# Sixteen Problems at an Aromatic, Acid-Edged Surface

The target is DinB, a damage-inducible protein from Actinomycetes. The binder is a 68-residue minibinder.

Target sequence: MTQHPSQPDPVTTELLGWIQQATDRICRSTDGLTEAQVRTPAARSGWSIAGLVGHVHDSTWFWLHHVIAGNPMQFGEDDGWDNDPALPFPELVARLRDDTARGCAAVAALASTDAPGWWPEGAWGGYRQDTVLGVLVHLLNDNAAHTGHLDLAREAIDGGVWDYGIDGVRLPD

Starting binder sequence: SEDDVGEVREISVMGRKYEMIVLSVDEEKGKVEAELRRGNNVIPITITDFGDDDDLEALVKKMLSFLM

Structure prediction before any mutation:
Amino acid sequence: MTQHPSQPDPVTTELLGWIQQATDRICRSTDGLTEAQVRTPAARSGWSIAGLVGHVHDSTWFWLHHVIAGNPMQFGEDDGWDNDPALPFPELVARLRDDTARGCAAVAALASTDAPGWWPEGAWGGYRQDTVLGVLVHLLNDNAAHTGHLDLAREAIDGGVWDYGIDGVRLPD
Amino acid sequence: SEDDVGEVREISVMGRKYEMIVLSVDEEKGKVEAELRRGNNVIPITITDFGDDDDLEALVKKMLSFLM
């Protein structure tokens, strides 16, 4: 890794800010939902809100902690995508918030042009990101798409919609 | 195990169905090479530190999920 500048790289800082904002939106978009609601299939393809939150956690932690920060992943430390995860939903949400914050903090000083600290052997054939920038863009792109998945799932459950002009989810009258 | 080499299994992630094919297993090193196929798309997946108690399909789904 190259020497860090005397102040953070603004590209790294900007992308981490958007990643943290996507996490915050995802978590708050689930406010007030019950365990039954978050485990019910949200779409004909069968995924659930609980599974989506678990996946966003695992993916965010993988890209930040393992790939960028350079801590090789050991199978058995992380759960796969599971639409009925064992953890209570408030704990899934808390884990996503906590590990997004920890993962972002661990990589905040890196230059966007630095190489990632680790890459999984042989995955996914020729697909590779050579820089912190490339990994952060990949992660943000995925999580931004998931905010859209969650918006539609929430509306289907109780009519709730994310209200950009008011903090949080607005329920119908 | 080496007995899984060549077996085709269907797995599903987010409603997308893939054929999973195990290409090689190195039990001494705990290394498994597999492919996920859907139409003309082929996604190679390597699993390391694979042990007797691990669920290969779950680990392959997990690796695929990181692209989502």
């Amino acid at each position: 890794m190259t020497q860090h500048p005397s102040q953070p790289d603004p590209v790294t800082t900007e992308l981490l800010g958007w990643i943290q904002q996507a996490t915050d939106r995802i978590c708050r978009s689930t406010d007030g939902l019950t365990e039954a609601q978050v485990r019910t299939p949200a779409a004909r393809s069968g995924w659930s809100i609980a599974g989506l939150v678990g996946h966003v956690h695992d993916s965010t932690w993988f890209w930040l902690h393992h790939v960028i920060a350079g801590n090789p992943m050991q199978f058995g430390e992380d759960d796969g995508w599971d639409n009925d995860p064992a953890l209570p939903f408030p704990e899934l949400v808390a884990r996503l918030r906590d590990d997004t914050a920890r993962g972002c903090a661990a990589v905040a000083a890196l230059a966007s042009t630095d190489a990632p600290g680790w890459w999984p052997e042989g995955a996914w054939g020729g697909y590779r990101q050579d820089t912190v920038l490339g990994v952060l863009v990949h992660l943000l792109n995925d999580n931004a798409a998931h905010t859209g998945h969650l918006d539609l799932a929430r509306e289907a459950i109780d009519g709730g919609v994310w209200d950009y002009g008011i903090d949080g989810v607005r329920l119908p009258d | 195990s080496e007995d899984d080499v060549g077996e085709v299994r269907e797995i599903s992630v987010m409603g997308r169905k893939y054929e999973m094919i195990v290409l090689s297993v190195d039990e001494e090193k705990g290394k498994v090479e597999a492919e996920l196929r859907r139409g003309n798309n082929v996604i190679p997946i390597t699993i390391t530190d694979f042990g007797d108690d691990d669920d290969l399909e779950a680990l392959v789904k997990k690796m695929l999920s990181f692209l989502m």

The target's site poses a mixed chemical problem. Aromatic residues (F62, W63, F75, W81, W124, Y127) offer a greasy surface, while acids (D58, E77, D78, D79, E121) line its edges. A binder must satisfy both. The starting design meets the site mainly with strand 4 and helix 1.

Structures and binding changes alike are computed by a model, not measured. Each design carries two substitutions and is compared with the reference, the best design so far; a design predicted to be better becomes the new reference.

## 1. S65T and F66R

Problem. Both positions lie in the binder's helix 1. S65 packs on target W81; F66 packs among D58, S59, F62, W63, M73 and W124. Is S65T with F66R likely to strengthen binding?

Solution. No, it probably weakens it, by a large margin, and the reference stays. T65 still packs on W81. R66 gains a salt bridge with D58 but keeps only F62 as a packing partner. Probably one ion pair does not repay the lost greasy contact.

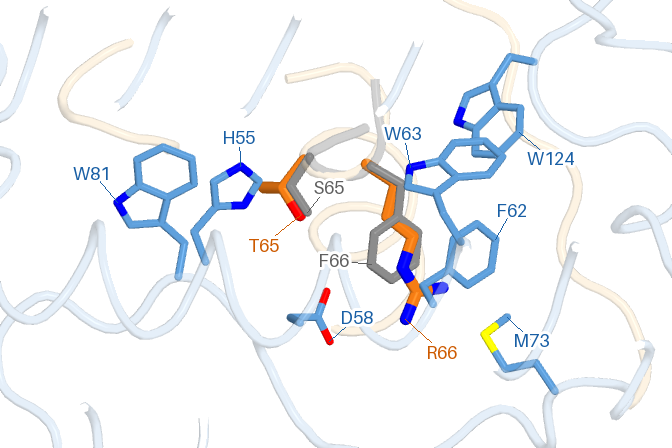
Close-up of S65T and F66R, old side chains gray and new ones orange, with target residues including D58, F62, W63 and W124 in blue. Each close-up shows one of several predicted models, with close polar atoms joined by dashes; the text counts only contacts that most of the models share.

## 2. I45Y and M68L

Problem. I45, in strand 4, packs on target W124. M68, at the chain's end, reaches H146 through a backbone hydrogen bond. In the computational model, does I45Y with M68L tighten or loosen the complex?

Solution. It loosens the modelled complex greatly; the reference stays. Y45 packs on A123 and W124, and L68 adds a backbone bond to H55. Yet F66 loses W124, and K31 loses its salt bridge with E121. The bulkier Y45 may disturb its neighbors, though the pair leaves this unsettled.

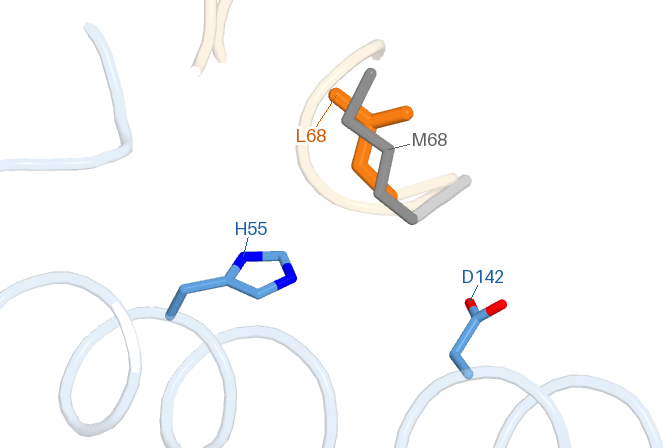
Close-up of M68L with target residues H55 and D142.

## 3. I47K and L64V

Problem. I47, in strand 4, packs on target F75; L64, in helix 1, only grazes W124. Would I47K with L64V be considered an affinity-maturing change?

Solution. No, it is predicted to erode affinity, and the reference stands. K47 still packs on F75 and V64 still grazes W124, but M63 loses P120 and W124, and K31 loses E121. A charged side chain is probably a poorer partner for aromatic F75 than isoleucine.

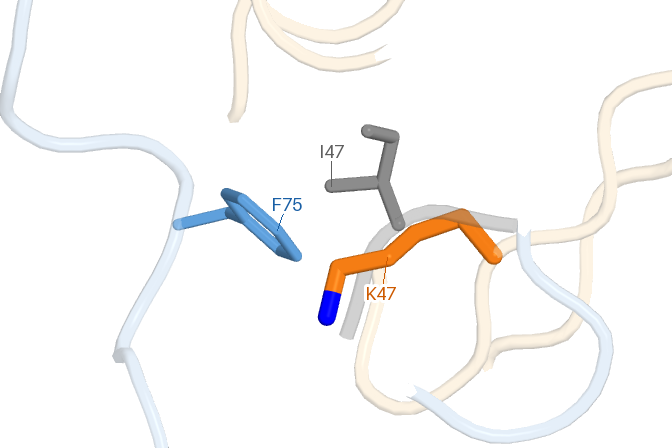
Close-up of I47K with target residue F75.

## 4. M14A and P44N

Problem. M14, in a loop, packs on target W47 and W81. P44, in strand 4, packs on W124 and G125. Answer with up, down, or flat: how does M14A with P44N affect predicted binding?

Solution. Down, plainly, so the reference is kept. A14 retains W81 but loses W47. N44 trades its packing for a backbone-to-backbone hydrogen bond with G125. Both changes shrink nonpolar contact with tryptophans, a likely cost that cannot be divided between them.

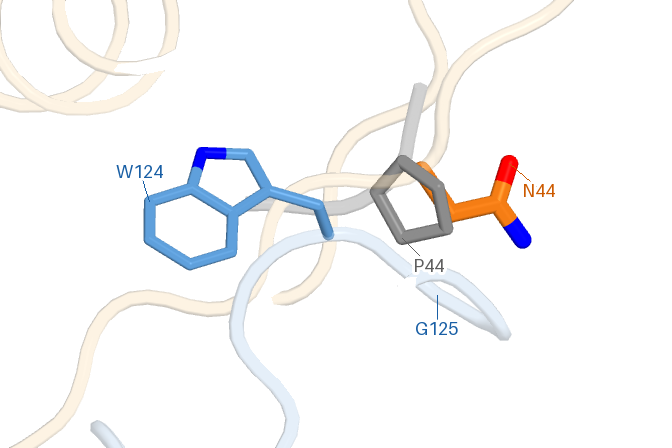
Close-up of P44N with target residues W124 and G125.

## 5. T48K and L67V

Problem. T48, in a loop, lightly touches target F75 and E121. L67, in helix 1, packs on W124 and Y127. Is predicted binding to the target diminished in the T48K, L67V variant?

Solution. Yes, greatly diminished; the reference remains. Locally the contacts look sound: K48's side chain bonds to the backbone of E121, and V67 adds H138 to its packing. Elsewhere, K31 loses its salt bridge with E121, P44 its packing on W124, and M68 its bond to H146. These losses may matter, but the contacts do not settle the cause.

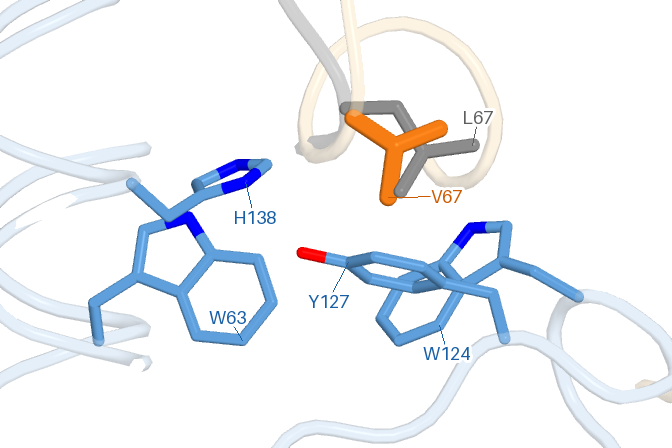
Close-up of L67V with target residues W63, W124, Y127 and H138.

## 6. M63V and F66K

Problem. Both residues sit in helix 1. M63 packs on target F75, P120 and W124, with a backbone hydrogen bond to W124; F66 fills the aromatic patch described in the first problem. Rate M63V with F66K as a modification to the binder's binding.

Solution. Harmful, most likely, and severely so; the reference is unchanged. The model cannot place V63 or K66 reliably, so no new contacts can be read. A charged lysine probably suits the greasy patch badly, but M63V may share the blame.

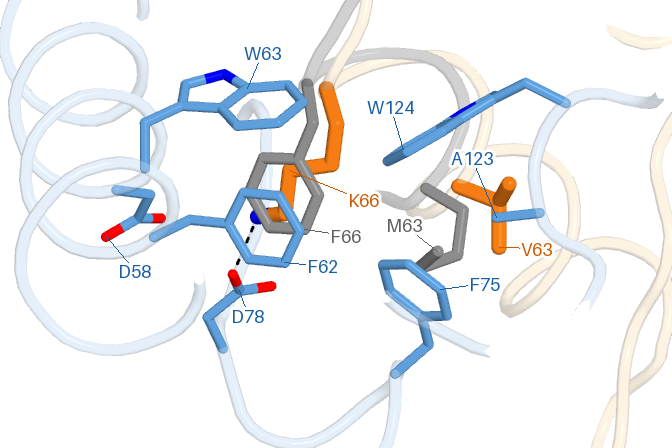
Close-up of M63V and F66K with target residues including F62, W63, F75 and W124.

## 7. K62N and L64F

Problem. K62, in helix 1, packs on target D79 and G80, and L64 grazes W124. Is K62N with L64F likely to strengthen binding?

Solution. No, it probably weakens it, and the reference stays. N62 keeps D79 but not G80; F64 still only grazes W124. F66 also loses its packing on W63 and W124 and its backbone bond to H138. Removing a positive charge beside acidic residues is one plausible cost.

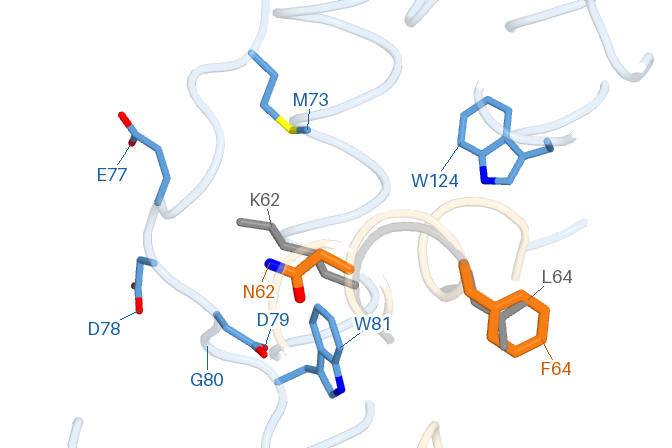
Close-up of K62N and L64F with target residues including D78, D79, G80 and W124.

## 8. F66W and M68Y

Problem. F66 packs in the target's aromatic patch, with backbone hydrogen bonds to W63 and H138; M68 has its backbone bond to H146. In the computational model, does F66W with M68Y tighten or loosen the complex?

Solution. It loosens the modelled complex greatly, leaving the reference in place. W66 packs on F62, M73, F75 and W124, but gives up D58, S59, W63 and the bond to H138. Y68 keeps H146. Tryptophan is aromatic too, so its larger size is the likelier difficulty.

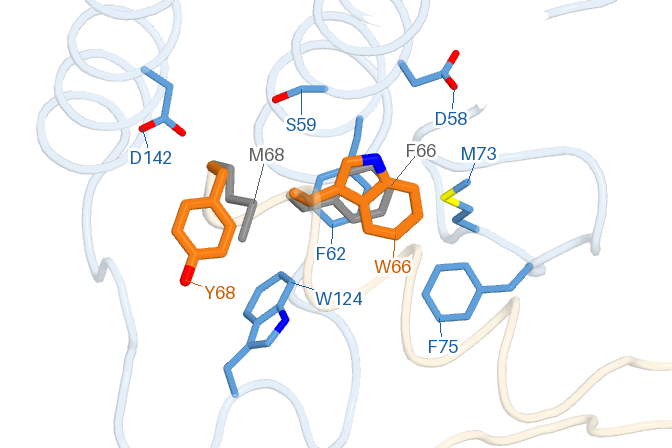
Close-up of F66W and M68Y with target residues including F62, M73, F75 and W124.

## 9. P44I and S65N

Problem. P44 packs on target W124 and G125, and S65 packs on W81. Would P44I with S65N be considered an affinity-maturing change?

Solution. No, the prediction is that it erodes affinity; the reference holds. I44 forms backbone-to-backbone hydrogen bonds with W124 and G125 but no longer packs on them. N65 keeps W81. As isoleucine is also nonpolar, proline's particular shape may be what serves here.

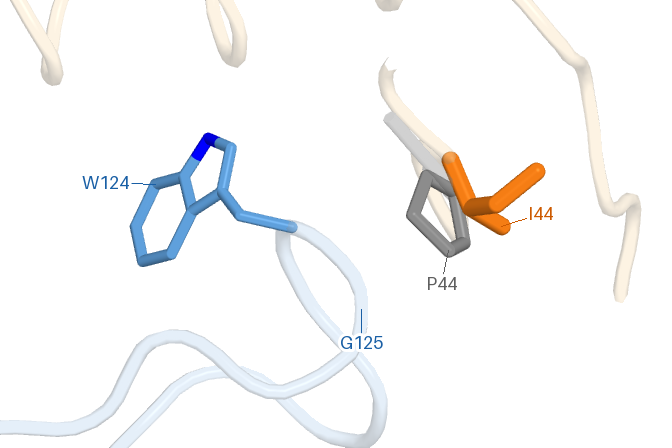
Close-up of P44I with target residues W124 and G125.

## 10. D49N and D54Y

Problem. D49 and D54 lie in the loop between strand 4 and helix 1, and neither has a steady target contact. Answer with up, down, or flat: how does the D49N, D54Y variant affect predicted binding?

Solution. Up, plainly, and this design becomes the reference. N49 makes backbone hydrogen bonds to Q74 and F75, F50 now packs on F75, and G51 gains a backbone bond there. Y54 still has no steady contact. Removing two negative charges near an acidic target edge probably eases repulsion.

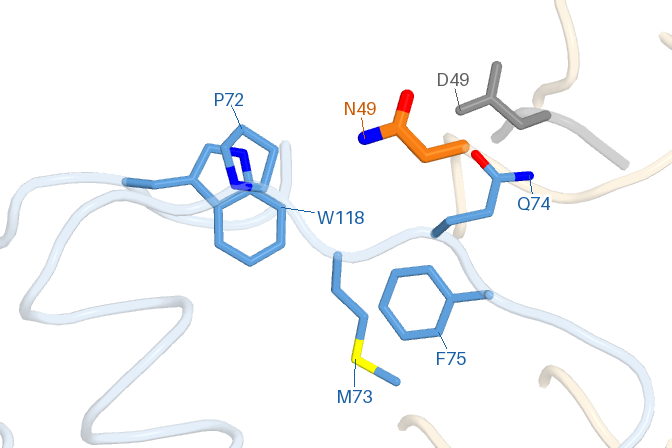
Close-up of D49N with target residues P72, M73, Q74, F75 and W118.

## 11. G51K and L59I

Problem. G51, in the same loop, shares a backbone-to-backbone hydrogen bond with target F75; L59, in helix 1, packs on F75. Is predicted binding diminished in the G51K, L59I variant?

Solution. No; it is plainly enhanced, and the variant becomes the reference. K51 keeps the backbone bond and packs on Q74 and G76, while I59 packs on F75 and G76. D55 also gains a backbone bond with G76, though D53 now sits near like-charged E77. Lysine's positive charge probably suits this acidic edge.

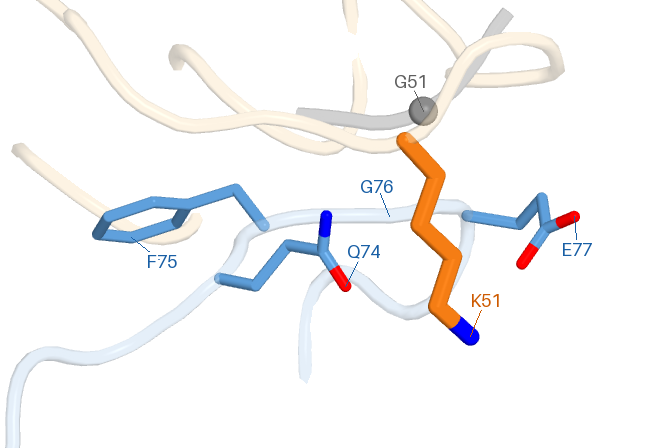
Close-up of G51K with target residues Q74, F75, G76 and E77.

## 12. M63L and M68H

Problem. In the current reference, M63 packs on target F75, A123 and W124, and M68 makes backbone hydrogen bonds to H55, D142 and H146. Rate M63L with M68H as a modification to the binder's binding.

Solution. Harmful, most likely, to a plain degree; the reference stays. L63 keeps every contact of M63, whereas H68 keeps only the bond to H146. The lost polar contacts may explain the drop, but the pair does not isolate them.

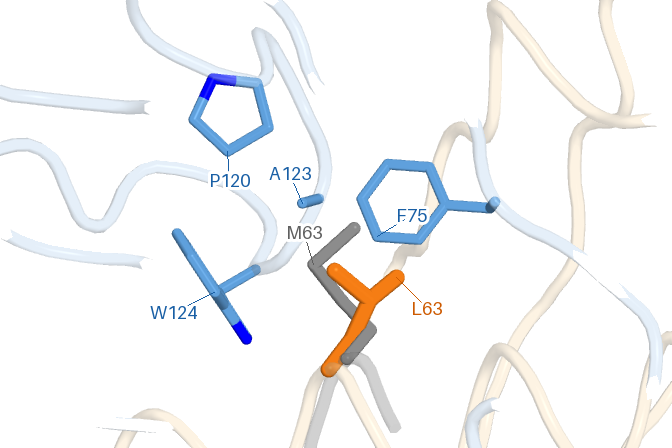
Close-up of M63L with target residues F75, P120, A123 and W124.

## 13. K61Q and M68Q

Problem. K61, in helix 1, forms a salt bridge with target D79; M68 has the three backbone bonds just described. Is K61Q with M68Q likely to strengthen binding?

Solution. No, it is probably neutral, so the reference is retained. Q61 gives up the salt bridge but packs on G80 and W81, and its side chain bonds to W81's backbone. Q68 keeps all three bonds. New polar contacts may offset the lost charge pair.

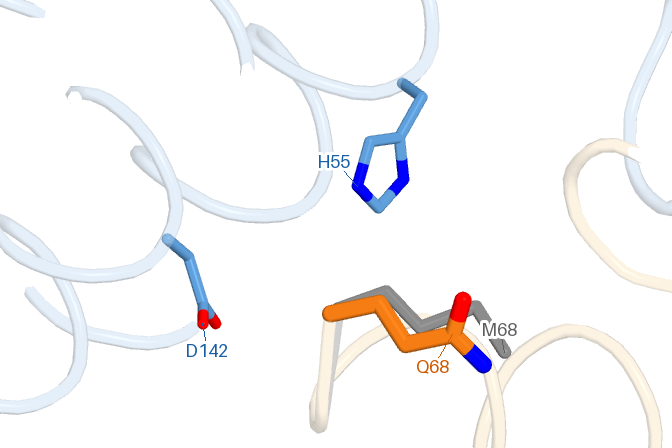
Close-up of M68Q with target residues H55 and D142.

## 14. F50V and L67Q

Problem. F50, in the loop, packs on target F75, and L67 packs on W124 and Y127. In the computational model, does F50V with L67Q tighten or loosen the complex?

Solution. Neither; the predicted strength is about the same, and the reference stays. V50 barely reaches F75, while Q67 still packs on W124 and Y127. K51 gains a salt bridge with E77, which may compensate for the smaller greasy contact.

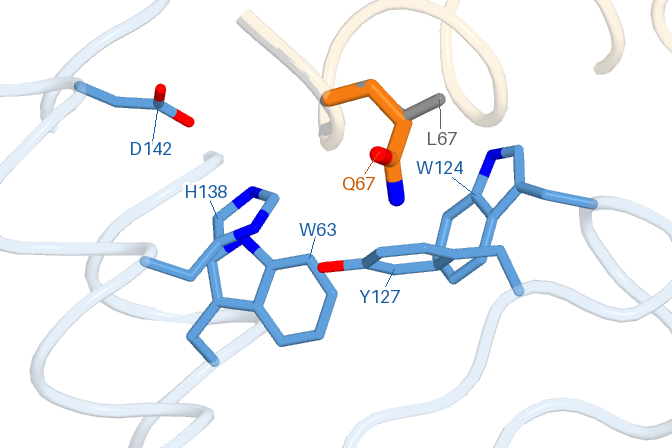
Close-up of L67Q with target residues W63, W124, Y127, H138 and D142.

## 15. K62Y and F66I

Problem. K62 now forms a salt bridge with target D58 and packs on M73, F75, D79 and G80. F66 packs on S59, F62, W63, M73, F75 and W124. Would K62Y with F66I be considered an affinity-maturing change?

Solution. No, it is predicted to erode affinity severely; the reference stands. Y62 packs on the same residues, D58 included, but without the salt bridge. I66 keeps only F62 and W124 and loses the backbone bond to H138. Losing a charge and an aromatic ring together is a likely double cost.

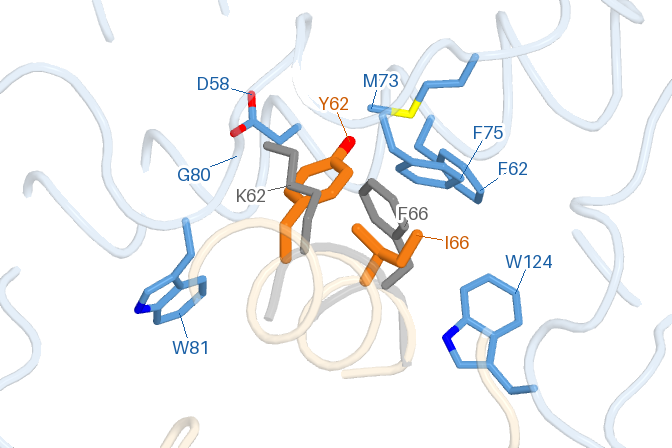
Close-up of K62Y and F66I with target residues including D58, F62, M73, F75 and W124.

## 16. K51Y and F66L

Problem. K51 packs on target Q74 and G76 and bonds to F75 through its backbone; F66 is as in the previous problem. Answer with up, down, or flat: how does the K51Y, F66L variant affect predicted binding?

Solution. Down, by a large margin, and the reference is unchanged. Y51 has no steady target contact. L66 keeps both backbone bonds but loses packing on W63 and M73. Leucine is greasy but not aromatic, which probably suits this patch less well.

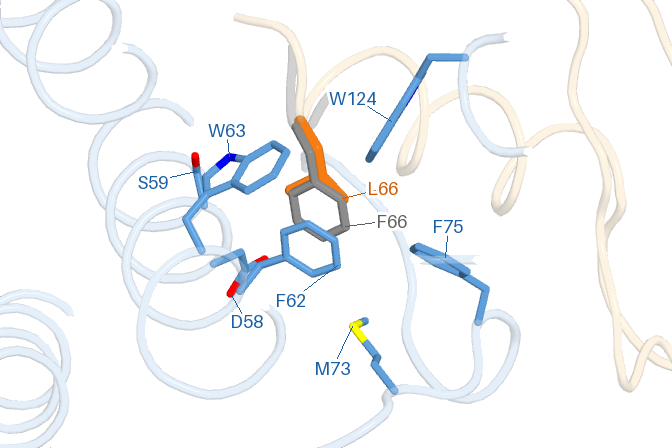
Close-up of F66L with target residues including F62, W63, M73, F75 and W124.

## The best design

The best design is the reference set in the eleventh problem, carrying D49N, G51K, D54Y and L59I. Its predicted binding is far better than the starting design's.

Final binder sequence: SEDDVGEVREISVMGRKYEMIVLSVDEEKGKVEAELRRGNNVIPITITNFKDDYDLEAIVKKMLSFLM

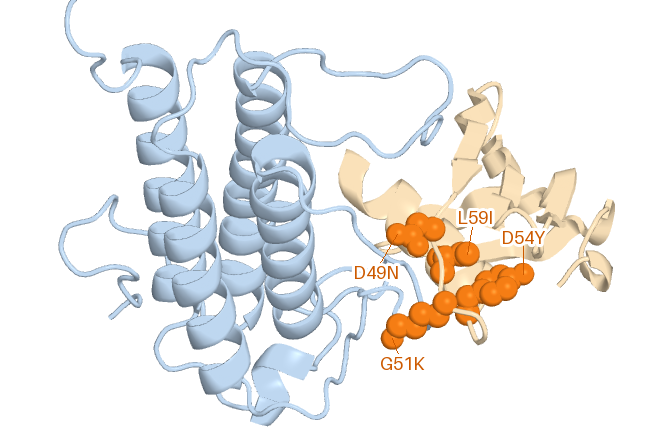
The whole final complex, target pale blue and binder pale orange, with the side chains that differ from the start shown as orange spheres.

## What this target wants from a binder

The predictions favor a phenylalanine at position 66, set among target F62, W63, M73, F75 and W124. Arginine, lysine, tryptophan, isoleucine and leucine all accompany large predicted losses there. Each came with a partner, so the evidence is consistent rather than isolated. Around it, they favor keeping M63 and P44 against W124, and I47 against F75; every replacement tried there sits in a weaker design, again with a partner.

Along the acidic edge, the predictions favor lysine at 62, near D58 and D79, and at 51, near E77. In the loop, N49 and Y54 together outperform two aspartates, though their shares are unknown. I59 arrived with K51, so its own value is equally open.

Some positions look more tolerant. Glutamine at 61 and 68 together, or V50 with Q67, leaves predicted binding about level. At 68 the contacts run through the backbone, yet leucine, tyrosine and histidine all appear in weaker pairs, so caution is sensible.

What to avoid, on these predictions, is charge in the aromatic patch, extra negative charge facing E77 to D79, and trading broad packing for a single new polar contact.